Researcher: The target is the coupling protein CheW from Bacillota, with this sequence: MENVNAIEDKNSESTTSVQYIVVKIGNEQYGIDIKYIDNIVRSQNITRVPKTQSYYKGVINLRGEICPIMSMRLKLGLEPDELTDKTRFIIVKVEGASIGVIVDQVKEVVTLEEEDIERISRSTNDDAAANYINAIGKKDGELISLLDIVSLIVENN

The starting design is a 64-residue minibinder: MTAQELIDEVEAIFNKHVFGGSGEITEEDQEKIQELMREFLKENPDAPEKDLKLRIYALLFFPN

Computed backbone of the complex, before any changes:
Amino acid sequence: MENVNAIEDKNSESTTSVQYIVVKIGNEQYGIDIKYIDNIVRSQNITRVPKTQSYYKGVINLRGEICPIMSMRLKLGLEPDELTDKTRFIIVKVEGASIGVIVDQVKEVVTLEEEDIERISRSTNDDAAANYINAIGKKDGELISLLDIVSLIVENN
Amino acid sequence: MTAQELIDEVEAIFNKHVFGGSGEITEEDQEKIQELMREFLKENPDAPEKDLKLRIYALLFFPN
Repeated sequence: MENVNAIEDKNSESTTSVQYIVVKIGNEQYGIDIKYIDNIVRSQNITRVPKTQSYYKGVINLRGEICPIMSMRLKLGLEPDELTDKTRFIIVKVEGASIGVIVDQVKEVVTLEEEDIERISRSTNDDAAANYINAIGKKDGELISLLDIVSLIVENN
Repeated sequence: MTAQELIDEVEAIFNKHVFGGSGEITEEDQEKIQELMREFLKENPDAPEKDLKLRIYALLFFPN
């Protein structure tokens, strides 16, 4: 008795999903692709670097190495940071480099499917934040601006 | 000198004067770091395109 159905099912059109960490920066929610995230730590004392870019708060000692700390608020053209007990440093690792980014709050991890993501053109308006947002995610009635974290880290404002 | 050797020199300045010392980097230390990086990049102008850590250090220590 053979029960093999040779019907080929070519549903290769299934969506691709991506996991994002949802953070609050200023008054808005942003998503960072979790593949870039090495660790999340509480805020700590930052050693200032004189006469550096305005969005660099300085460096921390991360297990004997220098880890630059970037203000996401300042990089996105928002009001200066207001540090609270909810503030977190997200250690991002890209191509062997580690850099910490300051966020106001880490909220959750979400999984977004292709249909949950609307790609957008980089903004042509005067909003500096829009220069680093390449898509909008929708989850449970909430909108999440999806950051191009690599461009944000490597580009000078 | 290699990119890693430059990074090690920069980190040595931090470890000696900042993390093991005053807790602040002085303008003199920053000028020393900038000179080390400038001399390295003069001989290795393409290094920041090939080494993201050097690119980030350049953004950190060289205000444009």

Where do they meet?

Modeller: Every structure and binding change here is a computational prediction, not a measurement. The binder's first helix lies against target Thr47, Val59, Asn61 and Ile66. The following loop and second helix meet target Pro50, while the third helix covers a largely hydrophobic surface that includes target Val49, Tyr56, Pro68, Val94 and Val154.

Researcher: What happens on changing the binder's phenylalanine 19 to methionine and asparagine 64 to glycine?

Modeller: The pair is computed to be neutral, so the starting design remains the running best. In the first helix, Phe19 rests against target Asn61, which Met19 only grazes. The binder's terminal residue hardly reaches the target in either form. New backbone hydrogen bonds from the binder's loop to target Arg48 may offset the lost packing.

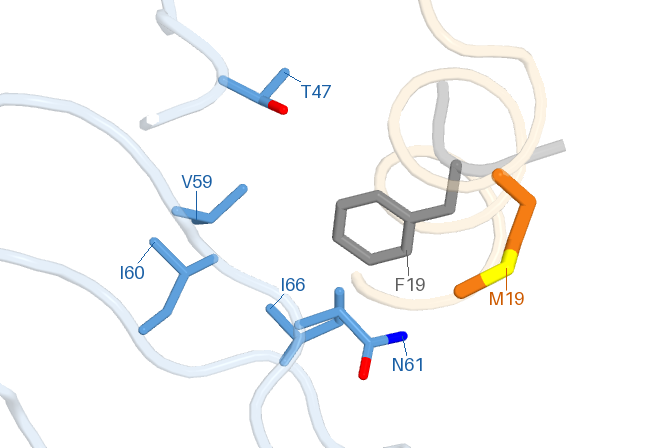
Phenylalanine 19 to methionine, with the old side chain gray, the new one orange, and target residues including Val59, Ile60 and Asn61 blue. Only one of the repeated predictions is pictured each time, with dashes for its possible hydrogen bonds; the discussion ignores those that don't recur across predictions.

Researcher: And glutamate 28 to lysine with glutamine 30 to histidine?

Modeller: This candidate is predicted to strengthen binding and becomes the running best. Both positions lie in the second helix, and 28 stays clear of the target. His30 keeps the contact with target Pro50, though here without glutamine's hydrogen bond to its backbone, and binder Asn15 gains contact with target Gly64. These contacts don't clearly explain the gain, and neither mutation can be credited alone.

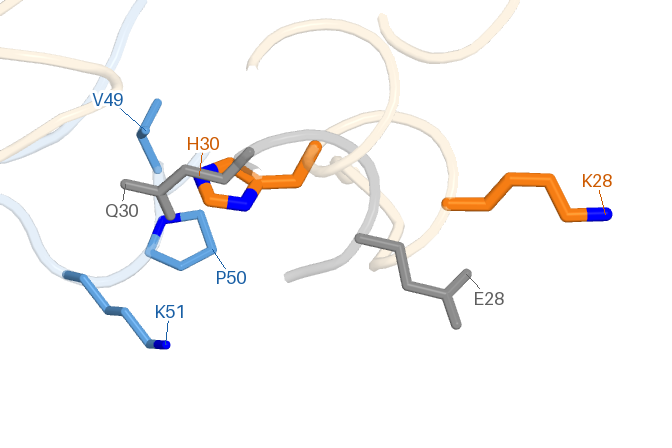
Glutamine 30 to histidine and glutamate 28 to lysine, with target Val49, Pro50 and Lys51.

Researcher: What about glutamate 11 to alanine and phenylalanine 14 to aspartate?

Modeller: They are computed to be highly unfavorable and are dropped. In the running best, Glu11 lies against target Glu65 and Ile66, and Phe14 covers target Val59 and Ile66. The mutant cannot be placed reliably, so its contacts are unknown. Putting a charge against hydrophobic side chains is plausibly costly, but shortening residue 11 may contribute too.

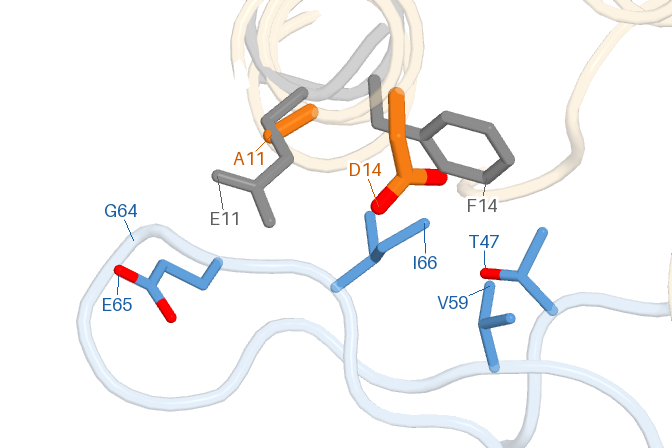
Phenylalanine 14 to aspartate and glutamate 11 to alanine, with target residues including Val59, Glu65 and Ile66.

Researcher: How does asparagine 15 to leucine fare?

Modeller: It is expected to hurt, so Asn15 stays. From the first helix, its amide forms a hydrogen bond to the backbone of target Gly64. Leucine touches target Ile66 instead, and its side chain cannot make that bond, suggesting that a polar group is worth more here than extra hydrophobic surface.

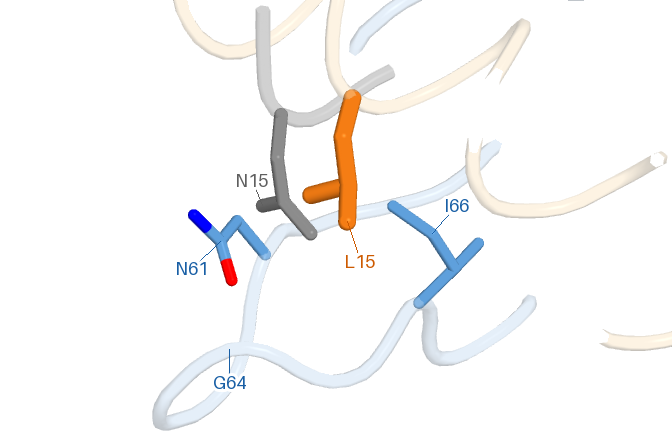
Asparagine 15 to leucine, with target Asn61, Gly64 and Ile66.

Researcher: And valine 10 to tryptophan, glutamate 11 to tyrosine and valine 18 to threonine?

Modeller: That candidate is inferior by the score and is set aside. Trp10 finds no lasting contact, Thr18 meets target Thr47 as valine does, and Tyr11 adds a hydrogen bond to the backbone of target Ile66. Binder Asn15, however, loses its hold on target Gly64. That may outweigh the gains, though the mutations' effects cannot be separated here.

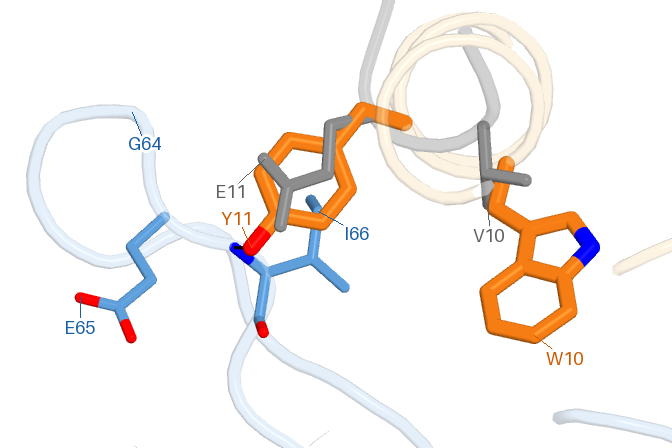
Glutamate 11 to tyrosine and valine 10 to tryptophan, with target Gly64, Glu65 and Ile66.

Researcher: What of glycine 23 to asparagine, leucine 52 to lysine and isoleucine 56 to methionine?

Modeller: Together they are predicted to weaken binding, and none is kept. In the third helix, Leu52 nestles among target Val94, Glu95, Ala97 and Val154. Lys52 leaves that patch for target Gly96 and sits near target Lys93, so lost packing and charge repulsion are plausible causes. Met56 trades target Ile99 for Ser98, while loop residue 23 shifts its backbone hydrogen bond from target Thr47 to Arg48.

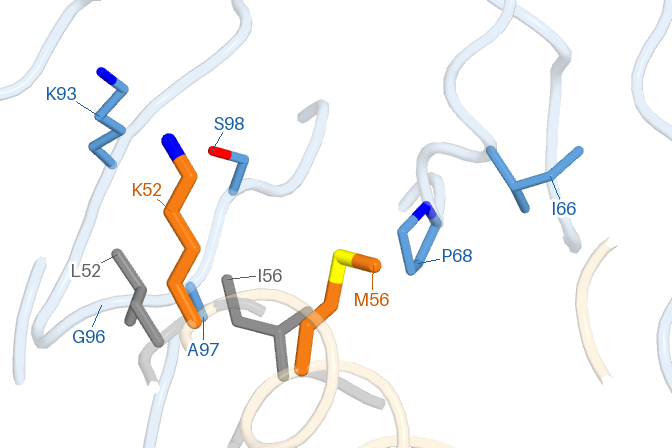
Leucine 52 to lysine and isoleucine 56 to methionine, with the old binder laid onto the new pose and target residues including Pro68, Lys93, Gly96 and Ser98.

Researcher: How about phenylalanine 19 to leucine with leucine 52 to methionine?

Modeller: The pair is computed to be favorable, and both carry forward. Met52 keeps all of leucine's target partners, consistent with that patch suiting an uncharged, hydrophobic chain. Leu19 gives up target Val59 and Ile60 and only brushes Asn61. Binder Asn15 now forms its hydrogen bond with target Asn61, which binder Val18 also reaches, so the smaller residue may let its neighbours settle differently.

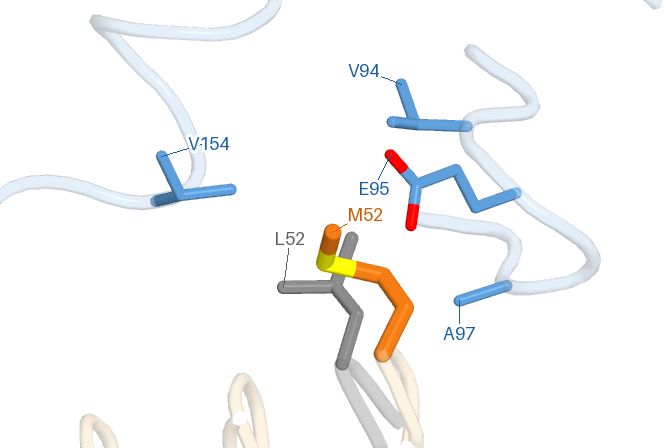
Leucine 52 to methionine, with target Val94, Glu95, Ala97 and Val154.

Researcher: And isoleucine 25 to glutamine with leucine 59 to tyrosine?

Modeller: These are predicted to weaken binding greatly, so the running best stands. Loop residue Ile25 lies against target Thr47 and Val49 and pairs its backbone with that of target Arg48. Gln25 retains just a glancing contact with Thr47, and binder Gly23 and Glu24 lose interactions with Arg48 too. In the third helix, residue 59 moves from target Val154 to Glu155. Loss of a loop anchor seems likely, though the tyrosine may share the blame.

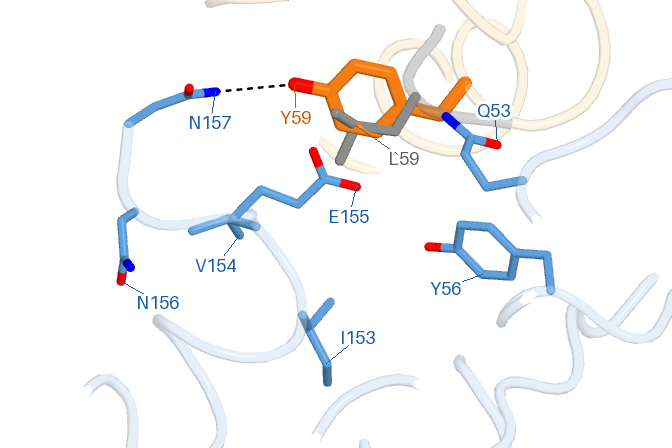
Leucine 59 to tyrosine, with target residues including Val154, Glu155 and Asn156.

Researcher: What does glutamate 11 to tyrosine do alone?

Modeller: It is computed to be unfavorable, and Glu11 stays. Tyrosine keeps the contact with target Ile66, bonds to its backbone and reaches target Glu65, while binder Asn15 loses contact with Ile66. Both candidates containing Tyr11 disturb Asn15, so the ring may crowd this neighbour one helical turn away.

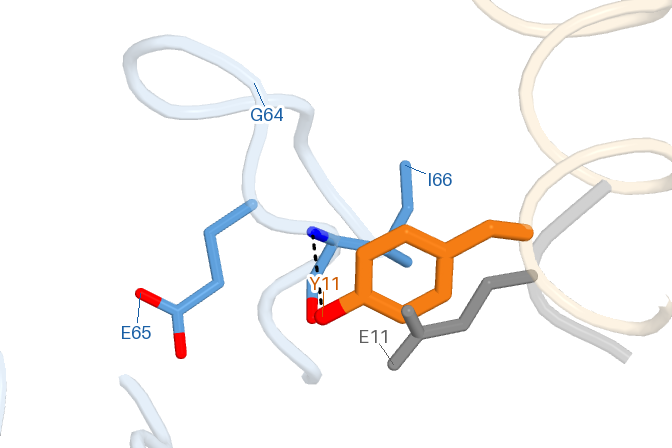
Glutamate 11 to tyrosine, with target Gly64, Glu65 and Ile66.

Researcher: And tyrosine 57 to phenylalanine?

Modeller: By the score it is about level, so it is not adopted. Tyr57, in the third helix, only skims target Ile66 and Pro68. Without the hydroxyl, the ring settles against Pro68, but that contact apparently adds little.

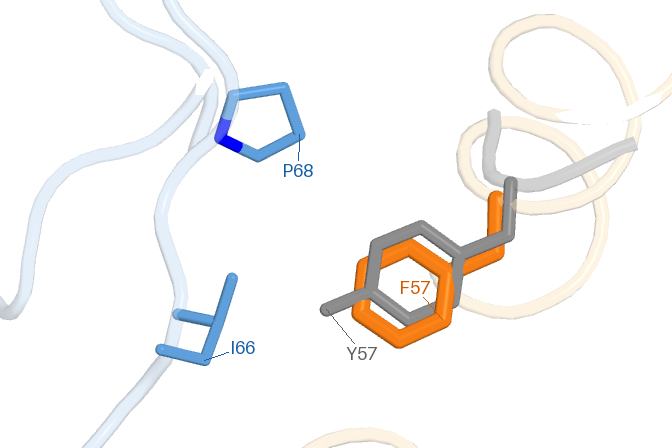
Tyrosine 57 to phenylalanine, with target Ile66 and Pro68.

Researcher: How does phenylalanine 14 to tryptophan compare?

Modeller: Predicted binding is essentially unchanged, and Phe14 remains. Either ring covers target Val59 and Ile66, with some contacts exchanged elsewhere. This hydrophobic patch seems to accept a larger aromatic without rewarding it.

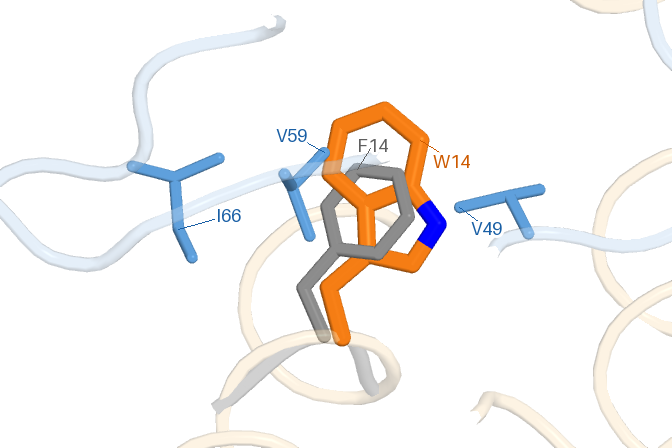
Phenylalanine 14 to tryptophan, with target Val49, Val59 and Ile66.

Researcher: What about valine 10 to isoleucine?

Modeller: That is expected to help, and it joins the running best. Neither residue makes sustained contact with the target, so the interface doesn't explain it. Isoleucine might support the first helix or the binder's own packing better, but that is conjecture.

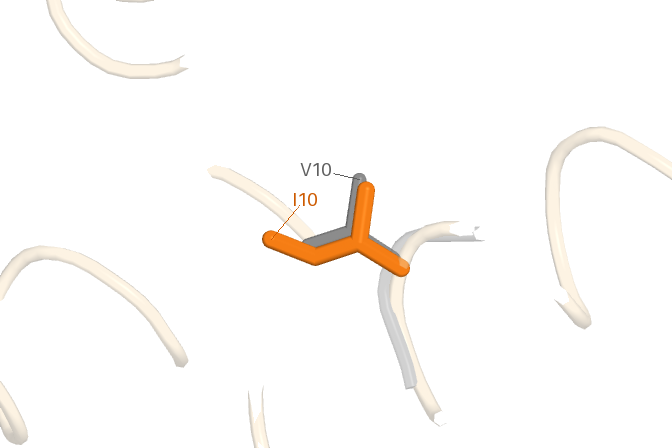
Valine 10 to isoleucine, with no target residue near enough to draw.

Researcher: And lysine 53 to asparagine?

Modeller: It is inferior by the score, so Lys53 stays. Both side chains touch target Ala97, and the contacts offer no explanation. Losing the positive charge could matter, as could asparagine's poorer fit within a helix.

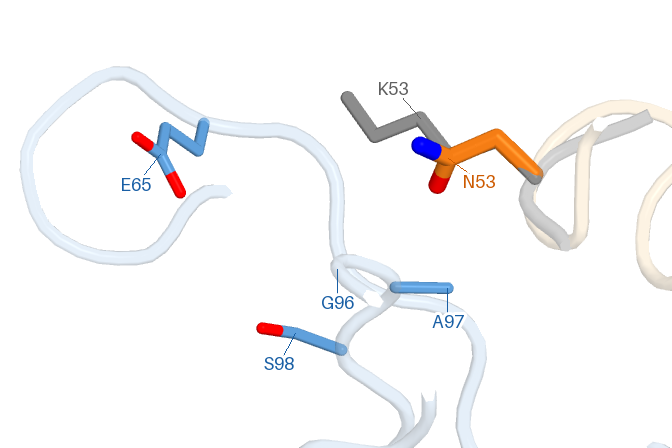
Lysine 53 to asparagine, with target Glu65, Gly96, Ala97 and Ser98.

Researcher: What comes of threonine 26 to serine, lysine 32 to glutamate and tyrosine 57 to phenylalanine?

Modeller: This candidate is superior by the score, and all three are kept. Positions 26, in the loop, and 32, in the second helix, remain off the interface. Phe57 again meets target Pro68, binder Ser22 gains a backbone hydrogen bond to target Thr47, and binder Lys53 forms a salt bridge with target Glu65. Since Phe57 alone is neutral in an earlier background, the other mutations or the combination may be responsible.

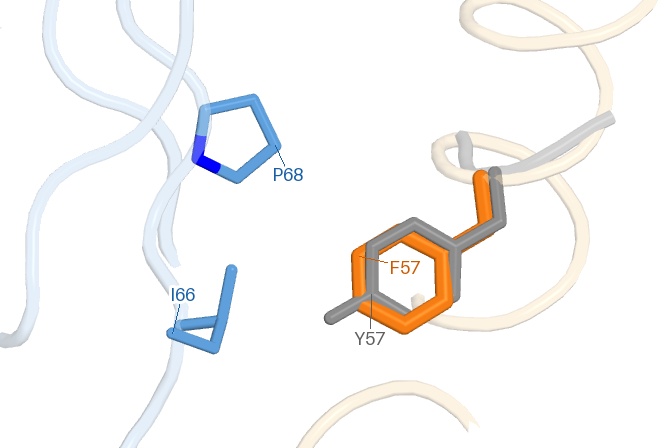
Tyrosine 57 to phenylalanine, with target Ile66 and Pro68.

Researcher: And aspartate 51 to asparagine with phenylalanine 61 to leucine?

Modeller: The pair is predicted to strengthen binding and gives a new running best. Loop position 51 loses a charge but has no regular target partner either way. In the third helix, Leu61 gives up phenylalanine's contact with target Val49. Binder Phe57 gains target Ile66, while binder Phe14 loses target Val59. These exchanges leave the improvement unexplained.

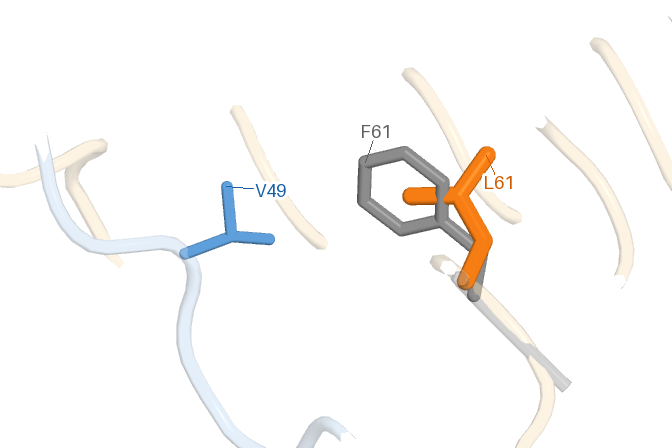
Phenylalanine 61 to leucine, with target Val49.

Researcher: How about isoleucine 56 to alanine, phenylalanine 57 to tryptophan and leucine 59 to lysine?

Modeller: They are expected to hurt severely and are discarded. Ile56 fits against target Ile99 and Ile153, whereas alanine reaches neither and scarcely meets target Tyr56. Trp57 spreads from target Ile66 to Val59 and Pro68 as well, and Lys59 keeps leucine's contact with target Val154 but brings a charge. The broader ring contact probably cannot repay the hydrophobic packing lost at 56, though no mutation is isolated here.

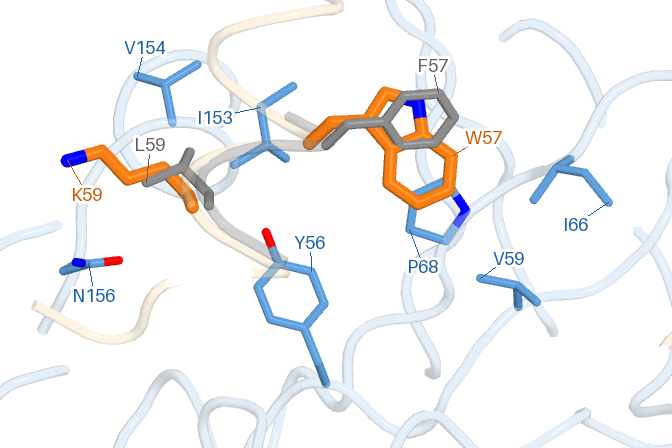
Leucine 59 to lysine and phenylalanine 57 to tryptophan, with target residues including Val59, Ile66, Pro68 and Val154.

Researcher: Which design is best overall?

Modeller: The one carrying Ile10, Leu19, Ser26, Lys28, His30, Glu32, Asn51, Met52, Phe57 and Leu61. It is far superior to the start by the score, and its interface is predicted with confidence.

Its sequence is: MTAQELIDEIEAIFNKHVLGGSGEISEKDHEEIQELMREFLKENPDAPEKNMKLRIFALLLFPN

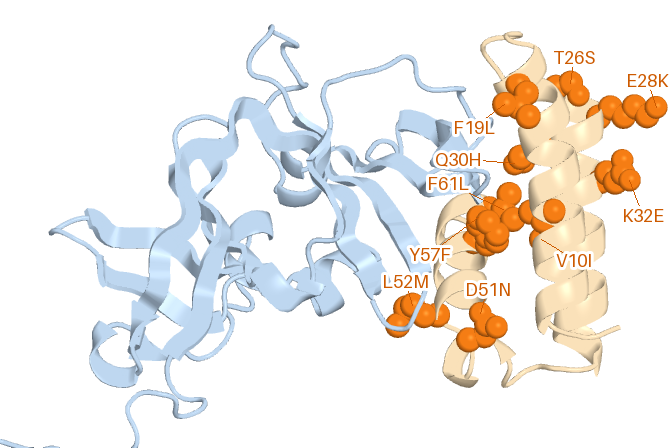
The whole final complex, with the target pale blue, the binder pale orange and side chains that differ from the start as orange spheres.

Researcher: What does this target want from a binder?

Modeller: The predictions favor hydrophobic anchors in three regions. In the first helix, an aromatic at 14 covers target Ile66. In the loop, Ile25 meets target Thr47 and Val49, alongside backbone pairing with target Arg48. In the third helix, Met52, Ile56 and Leu59 cover target Val94, Ile99, Ile153 and Val154, with Leu60 against target Tyr56. Much of this evidence comes from combined mutations, and position 60 is never varied.

Around those anchors, the predictions favor keeping polar residues: Asn15 bonding to target Asn61, Glu11 beside target Ile66, and Lys53 pairing with target Glu65. The final model also has His30 on target Pro50, and salt bridges from binder Glu24 and Glu27 to target Arg48 and Lys51, respectively.

They disfavor leucine at 15, tyrosine at 11, asparagine at 53, and combinations that make the hydrophobic anchors charged, polar or much smaller. Larger rings bring no predicted gain in these candidates, even where they add contacts.